Nanobody design against a Tox-ART-HYD1 domain-containing protein

The target was a Tox-ART-HYD1 domain-containing protein from Streptosporangiales, or possibly one domain of it. Its site combined loops, strands and helices, with aromatic and aliphatic side chains among polar ones.

Target sequence: MPARLWHYTDEQGQRSILESRCLLPSLKDGNPKDARYGDGQYLSDVHPGTMSAAQLARCFVRVPWLSSRFTHYIEVDVTGLELVLCRRHVILVPGREPLALEGRIVCWGVNEWLGT

Starting nanobody: QVQLVESGGGSVQAGGSLRLSCAASGYTDSLEFMGWFRQAPGKEREGVAALNLDGGSTYYADSVKGRFTVSLDNAKNTVYLQMNSLKPEDTALYYCAATEKATVNPSNIYVNIYWGQGTQVTVSA

Modelled complex:
């Protein structure tokens, strides 16, 4: 079981999470393809710097023009959380409530892909 | 709530052109991108082209670059796909898609996407 997972977001999303110290759940509406995974916080086991933002967009949301949403990350200690592997690189913390990140934020940064 | 209505599909000979239209209505202020996906029988749906409604930046799949052009008519909330030099492999059901602006809510592995009904494009050899 992993102890560390990553939440990918944009700069504003990263700032908001760091200020609020919580991760709001994704709730299934309007996207039937993702409905089969359920409500909760979606995290990834992709280490920062190992995929570009464009690769992350293809991986996570299958919409190639949304790379700007995956430019930043927060590393989260998931010890003691229930985890569901939804598909390759997509892990769910199930629930409908905000996930408190107090004591769980390990580090954060920009997802810099250096493979030119 | 956003509604998307496509038009302009049809049949054409290889080398021909078609122009697709996608008119958006409802609460469109929440939208960030509009674009097209396509799905051929037995294949996965793929992104084709899109533009950012705020800044005009564009995306094109490699397979359509130089042949397809996406454009916006702000006055009509309508996005167009001009498809030139059509090939039989462009045959597919084309869907207009609109994606909402990111919120400050950080759970962005999900994207809220509105879909049109689809319009068929058939390119004969």
């Amino acid at each position: 079981m992993p102890a560390r997972l990553w939440h990918y977001t944009d700069e504003q999303g990263q700032r908001s999470i760091l200020e609020s110290r919580c991760l709001l759940p994704s709730l299934k509406d309007g996207n039937p393809k993702d409905a089969r995974y359920g409500d909760g916080q979606y995290l990834s086991d992709v280490h920062p710097g190992t995929m570009s933002a464009a690769q992350l967009a293809r991986c996570f949301v299958r919409v190639p023009w949304l790379s700007s949403r995956f430019t930043h990350y927060i590393e989260v200690d998931v010890t003691g959380l229930e985890l569901v592997l939804c598909r390759r690189h997509v892990i769910l913390v199930p629930g409908r409530e905000p996930l408190a990140l107090e004591g769980r934020i390990v580090c954060w940064g920009v997802n810099e892909w250096l493979g030119t | 709530q956003v509604q998307l209505v496509e038009s302009g599909g049809g049949s054409v000979q290889a080398g021909g052109s078609l122009r697709l239209s996608c008119a958006a209505s409802g609460y469109t202020d929440s939208l960030e991108f509009m674009g097209w996906f396509r799905q051929a029988p037995g294949k996965e749906r793929e992104g084709v082209a899109a533009l950012n409604l705020d800044g005009g930046s564009t995306y094109y799949a490699d397979s359509v670059k130089g042949r397809f052009t996406v454009s916006l008519d702000n006055a009509k909330n309508t996005v167009y796909l001009q498809m030139n030099s059509l090939k039989p492999e462009d045959t597919a059901l084309y869907y207009c898609a609109a994606t909402e602006k990111a919120t400050v809510n950080p759970s962005n592995i999900y994207v809220n996407i509105y879909w049109g009904q689809g319009t068929q494009v058939t390119v004969s050899a």

All structures and outcomes here were computed, and no effect on binding was tested by experiment. Numbering runs sequentially along each chain and follows no antibody scheme.

At the start, the binder's Phe33 (CDR1), Phe37 (framework), Ala50 and Tyr59 (both CDR2) gathered around target Trp65, while its Glu32 formed a salt bridge with target Arg69. CDR3 reached across target Leu24, Asp34, Tyr42, Phe60 and Val61. Each mutant was made from the incumbent, the best design up to that point.

The first mutant put glutamine in place of Asn105 and methionine in place of Ile109, both in CDR3. The modelled interface improved, and this became the incumbent. Met109 lay against target Tyr42, Phe60 and Val90, as isoleucine had, while position 105 lost its faint contact. Binder Ser107 gained a hydrogen bond to target Asp34, and binder Pro106 lost one to target His7. Flexible methionine may fit the hydrophobic patch better, though neither edit was tested alone.

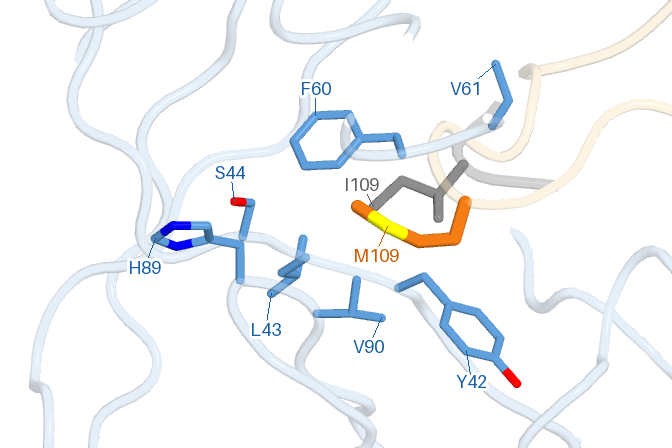
Methionine in place of Ile109 near target Tyr42, Phe60 and Val90, with the old side chain gray, the new one orange and target residues blue. In every panel, a dashed line is a polar contact in that particular model; the text counts only contacts that most of the models share.

With serine in place of Glu32, threonine in place of Asn108, histidine in place of Tyr110 and proline in place of Val111, the next mutant came out behind in the prediction. The salt bridge to target Arg69 disappeared, as did packing by the edited residues on target Lys33, Asp34, Leu66 and Phe70. Losing both a charge pair and buried surface probably mattered.

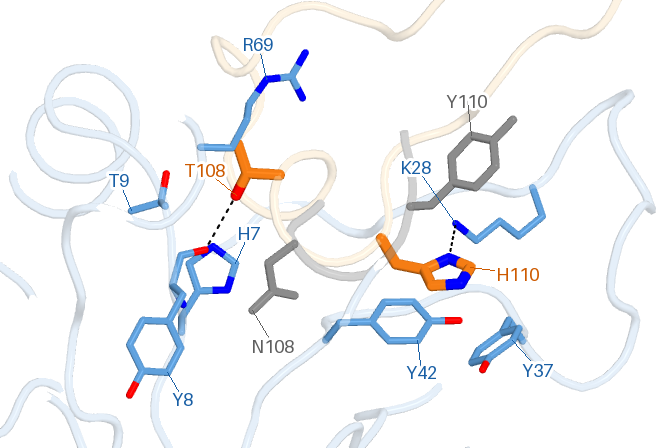
Histidine in place of Tyr110 and threonine in place of Asn108, with target Tyr8, Tyr42 and Arg69.

Serine in place of Met109 and arginine in place of Tyr110 made the modelled interface deteriorate. Ser109 still met target Tyr42 but no longer Phe60 or Val90, and Arg110 kept target Asp34 but left Lys33. A small polar side chain plausibly covered too little of the hydrophobic patch.

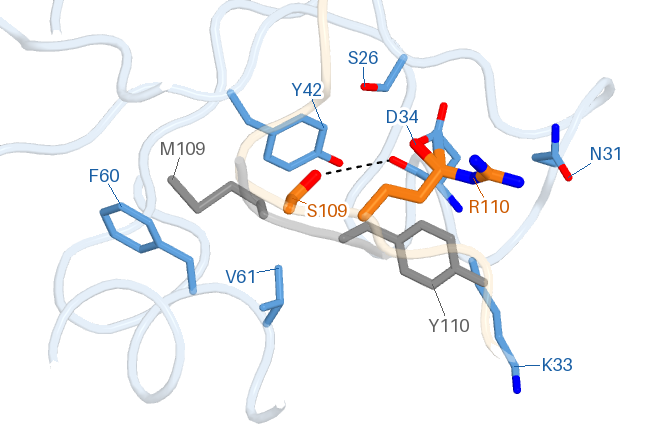
Arginine in place of Tyr110 and serine in place of Met109, with target Asp34, Tyr42 and Phe60.

A mutant carrying alanine in place of Gly35, arginine in place of Lys101 and valine in place of Ser107 came out far behind in the prediction. It could not be placed reliably on the target, leaving no new contacts to interpret. Valine lacks the hydroxyl available for Ser107's bond to target Asp34, and Gly35 in CDR1 had grazed target Trp65, where room may be limited.

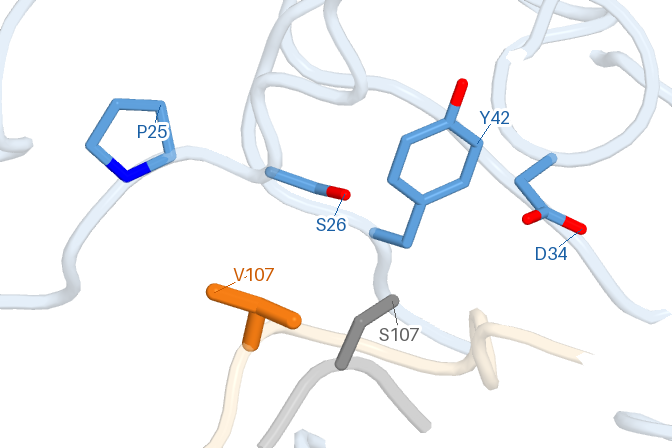
Valine in place of Ser107, with target Ser26, Asp34 and Tyr42.

Prolines in place of Ala102 and Asn108, with threonine in place of Tyr110, left the prediction about level, and the incumbent stayed. Pro102 rested on target Arg69, Pro108 added target Thr9 and Arg69 to the existing Phe70 contact, and Thr110 hydrogen-bonded to target Asp34. These gains may have been offset, since binder Ser107 lost its bond to that aspartate and Met109 left target Val90.

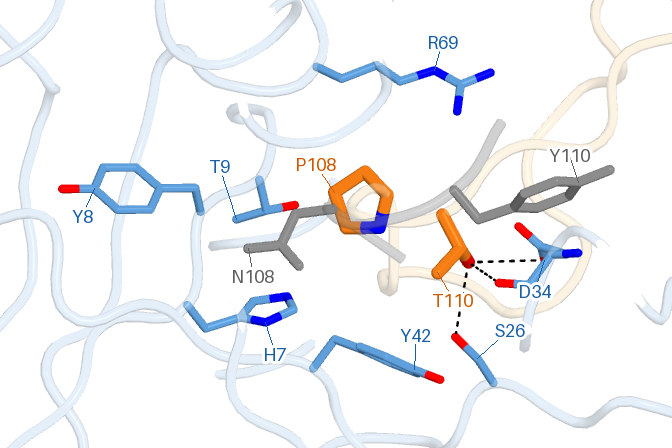
Proline in place of Asn108 and threonine in place of Tyr110, with target Thr9, Asp34 and Arg69.

With arginine in place of Tyr59, leucine in place of Met109 and alanine in place of Val111, the modelled interface deteriorated sharply. No dependable binding arrangement emerged. All three original residues had covered nonpolar target surface, including Trp65, Phe60 and Val61 respectively, so added charge, altered shape or lost bulk could each have contributed.

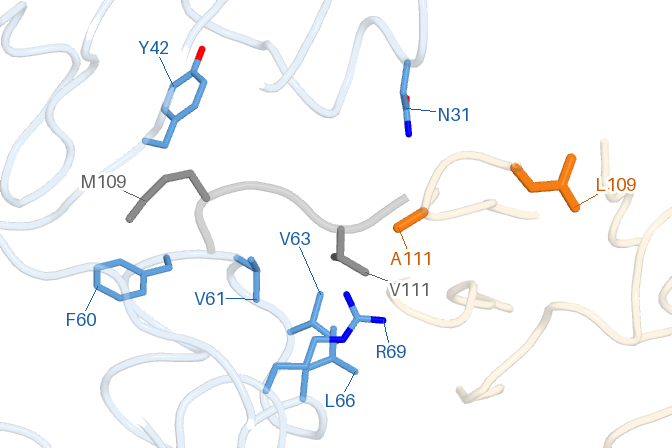
Leucine in place of Met109 and alanine in place of Val111, laid onto the earlier design's pose beside target Tyr42, Phe60, Val61 and Leu66.

Serine in place of Thr99 and lysine in place of Val104, both in CDR3, came out behind in the prediction. Ser99 skimmed target Trp65 and Leu66 as threonine had, and Lys104 just reached target Gly13, where valine had no lasting contact. These small differences did not explain the result.

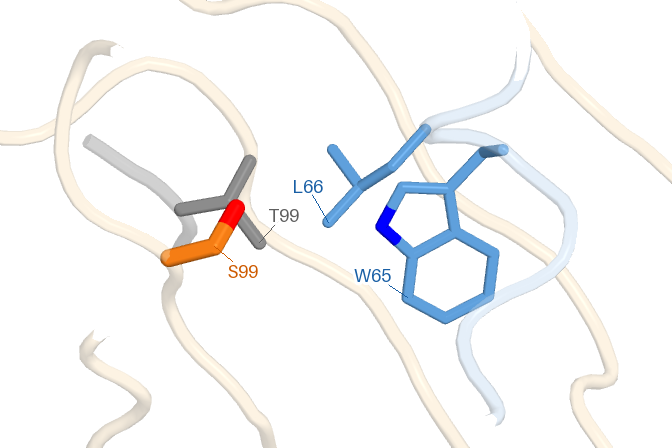
Serine in place of Thr99, with target Trp65 and Leu66.

Next came aspartate in place of Thr99, phenylalanine in place of Pro106 and lysine in place of Tyr110, and the modelled interface deteriorated greatly. The binder's position was too uncertain to assign contacts. Possible causes included a charge beside target Trp65 and Leu66, a bulky ring near target His7, and loss of the tyrosine's packing on target Lys33 and Asp34.

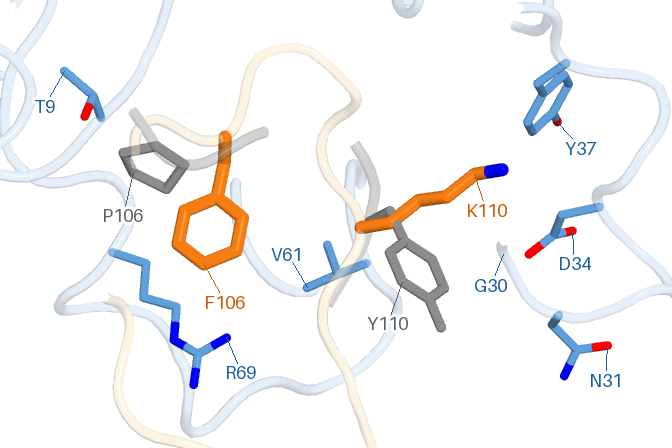
Lysine in place of Tyr110 and phenylalanine in place of Pro106, with target Thr9, Asn31 and Asp34.

Asparagine in place of Gln105 and isoleucine in place of Met109, both reversions, were combined with arginine in place of Tyr110. The mutant fell behind in the prediction. Arg110 formed a salt bridge with target Asp39 and hydrogen bonds to the target backbone at Ser26 and Gly38, and Asn105 also bonded to that serine. However, binder Ser107 lost its bond to target Asp34, and binder Val111 left target Arg69. New polar contacts may not have repaid the cost of shedding water.

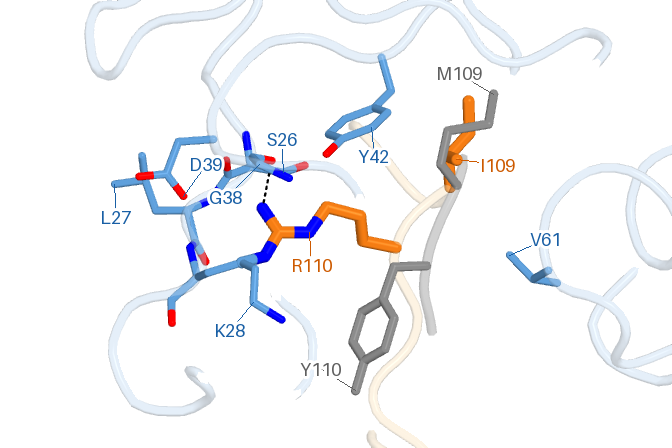
Arginine in place of Tyr110 and isoleucine in place of Met109, with target Ser26, Gly38, Asp39 and Tyr42.

With prolines in place of Val104 and Asn108 and valine in place of Pro106, the modelled interface improved, and all three edits were kept. Position 104 gained contact with target Gln12, and position 106 moved from brushing target His7 to lying against Leu24 and Ser26. Pro108 met target Tyr8, Thr9 and Arg69 as well as Phe70. Binder Gln105 also gained a hydrogen bond between its backbone and that of target Leu24. The loop seemed better seated overall, despite losses that included binder Ser107's bond to target Asp34.

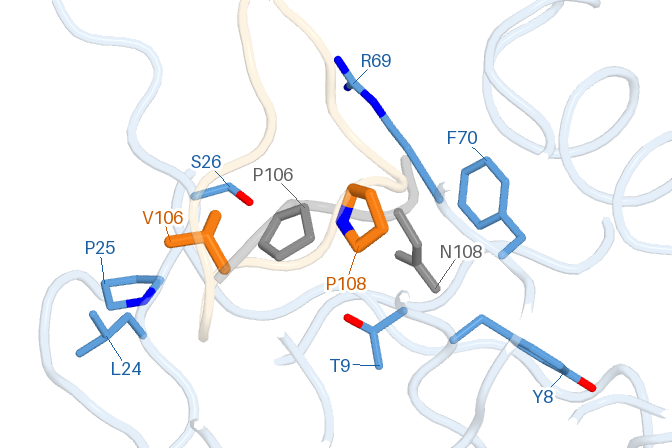
Proline in place of Asn108 and valine in place of Pro106, with target Tyr8, Leu24, Ser26 and Phe70.

A mutant with tyrosine in place of Phe33, arginine in place of Lys101, proline in place of Ala102 and threonine in place of Tyr110 came out ahead in the prediction and became the incumbent. Tyr33 kept the ring contact with target Trp65 and Leu66, and positions 101 and 102 met target Arg69 much as before. Thr110 exchanged target Lys28 for Asp34 and added a hydrogen bond to target Ser26. Its short hydroxyl-bearing side chain may suit that polar loop, although its contribution was not isolated.

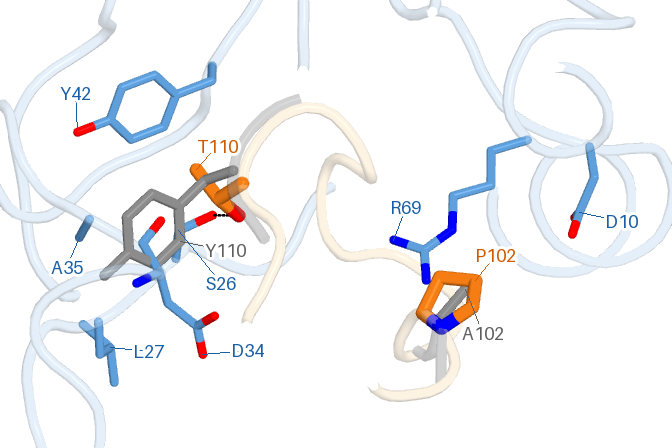
Threonine in place of Tyr110 and proline in place of Ala102, with target Ser26, Asp34, Tyr42 and Arg69.

Aspartates in place of Tyr33 and Tyr59, with arginine in place of Ser107, left the mutant far behind in the prediction. No trustworthy complex was obtained. Two rings that had flanked target Trp65 became small charged groups, probably poor partners for an indole. The serine, by now bonded to the backbone of target Tyr42, gave way to a much longer residue.

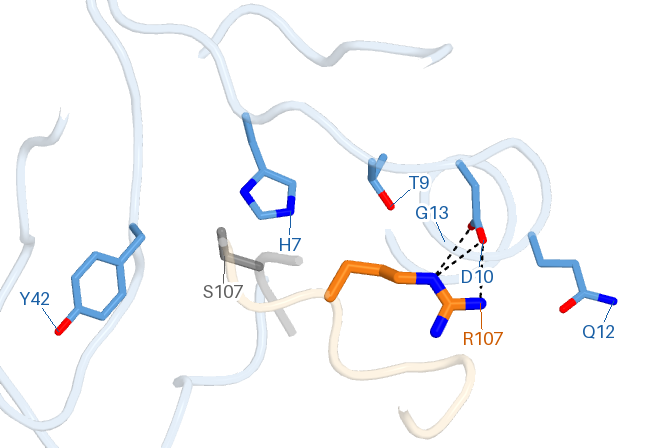
Arginine in place of Ser107, with target Asp10, Gln12 and Tyr42.

Glutamine in place of Tyr33, isoleucine in place of Thr99, arginine in place of Ser107 and glycine in place of Pro108 made the modelled interface deteriorate severely. Gln33 hydrogen-bonded to target Trp65 but lost the ring's packing, and Gly108 only skimmed the surface proline had covered. Arg107 abandoned target Tyr42 for polar contacts including a salt bridge to target Asp10, while binder Gln105 lost its backbone bond to target Leu24. The new bonds apparently could not replace the earlier fit.

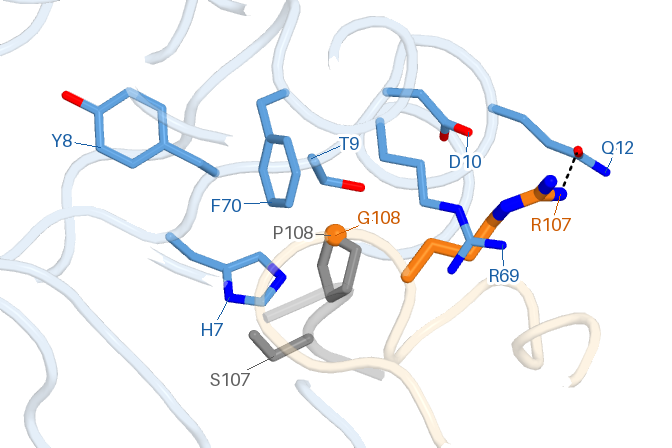
Glycine in place of Pro108 and arginine in place of Ser107, with target Thr9, Asp10, Gln12 and Phe70.

With aspartate in place of Glu100, lysine in place of Arg101 and methionine in place of Tyr114, all in CDR3, the modelled interface was essentially unchanged, and the incumbent remained. Position 100 bonded to target Arg69 through its backbone, which may explain its tolerance. Position 101 stayed marginal and position 114 had no persistent contact, though binder Ile113 newly met target Val63.

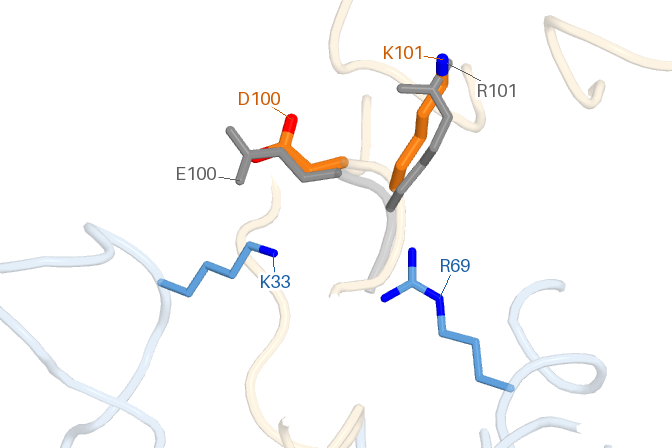
Aspartate in place of Glu100 and lysine in place of Arg101, with target Lys33 and Arg69.

Aspartate in place of Gly35, isoleucine in place of Pro104 and threonine in place of Ser107 came out far behind in the prediction. The binder's placement was unresolved. Aspartate may have crowded target Trp65, losing proline may have loosened the loop, or threonine's extra methyl may have disturbed the fit against target Tyr42.

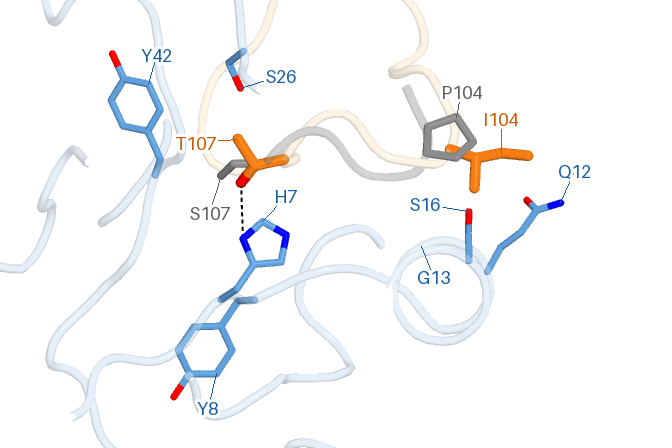
Threonine in place of Ser107 and isoleucine in place of Pro104, with target Gln12, Ser16 and Tyr42.

With isoleucine in place of Ser30 in CDR1, and arginine in place of Thr103 and proline in place of Val111 in CDR3, the modelled interface improved and the edits were kept. Positions 30 and 103 had no lasting target contact before or after, and Pro111 retained valine's packing on target Val61 and Leu66. Binder Tyr33 gained a hydrogen bond to the backbone of target Trp65, while binder Phe37 left target Pro64. The edited residues' own contacts did not explain the gain.

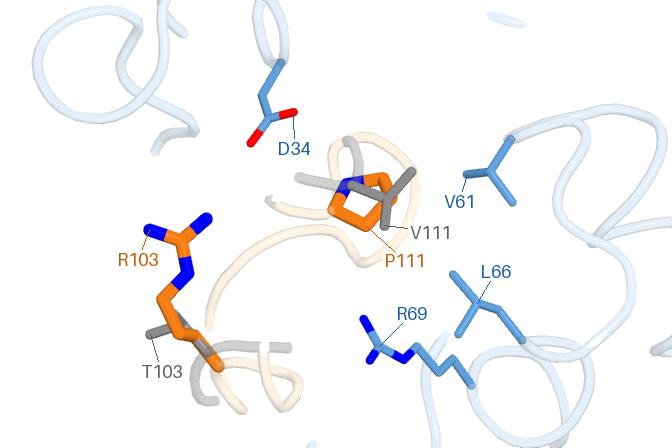
Proline in place of Val111 and arginine in place of Thr103, with target Val61, Leu66 and Arg69.

That mutant was the best overall, far ahead of the start in the prediction and with a confidently modelled interface. It carried forward Ile30, Tyr33, Arg101, Pro102, Arg103, Pro104, Gln105, Val106, Pro108, Met109, Thr110 and Pro111.

Final nanobody: QVQLVESGGGSVQAGGSLRLSCAASGYTDILEYMGWFRQAPGKEREGVAALNLDGGSTYYADSVKGRFTVSLDNAKNTVYLQMNSLKPEDTALYYCAATERPRPQVSPMTPNIYWGQGTQVTVSA

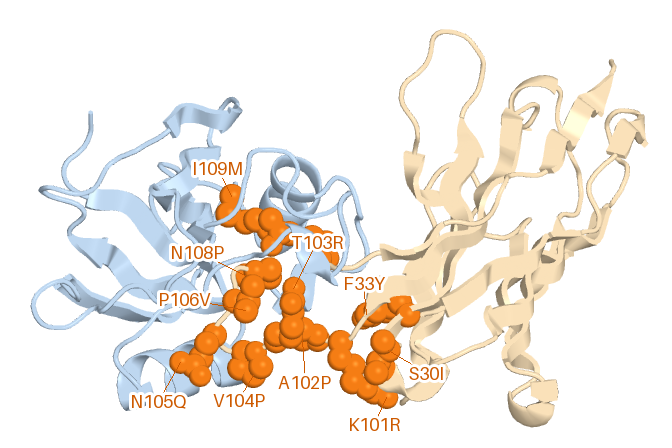
The whole final complex, with the target pale blue, the binder pale orange and side chains that differ from the start as orange spheres.

Because edits always came in groups, preferences at single positions remained inferences. The predictions favored aromatic residues at binder positions 33, 37 and 59 around target Trp65, supported by salt bridges from binder Glu32 and Glu44 to target Arg69 and Arg62. In CDR3 they favored glutamine at 105 and valine at 106 along target Leu24, serine at 107 against the backbone of target Tyr42, and proline at 108 beside target Tyr8 and Phe70. They also favored methionine at 109 on target Tyr42, Phe60 and Val90, threonine at 110 by target Ser26, and valine or, in the later loop, proline at 111 on target Val61 and Leu66.

The predictions argued against replacing the rings at binder positions 33 and 59 with polar or charged groups, enlarging Gly35 or Ser107, changing Thr99, shrinking positions 108, 109 or 111 to very small residues, or putting a basic residue at 110. Extra salt bridges were not favored when existing packing and hydrogen bonds were lost alongside them.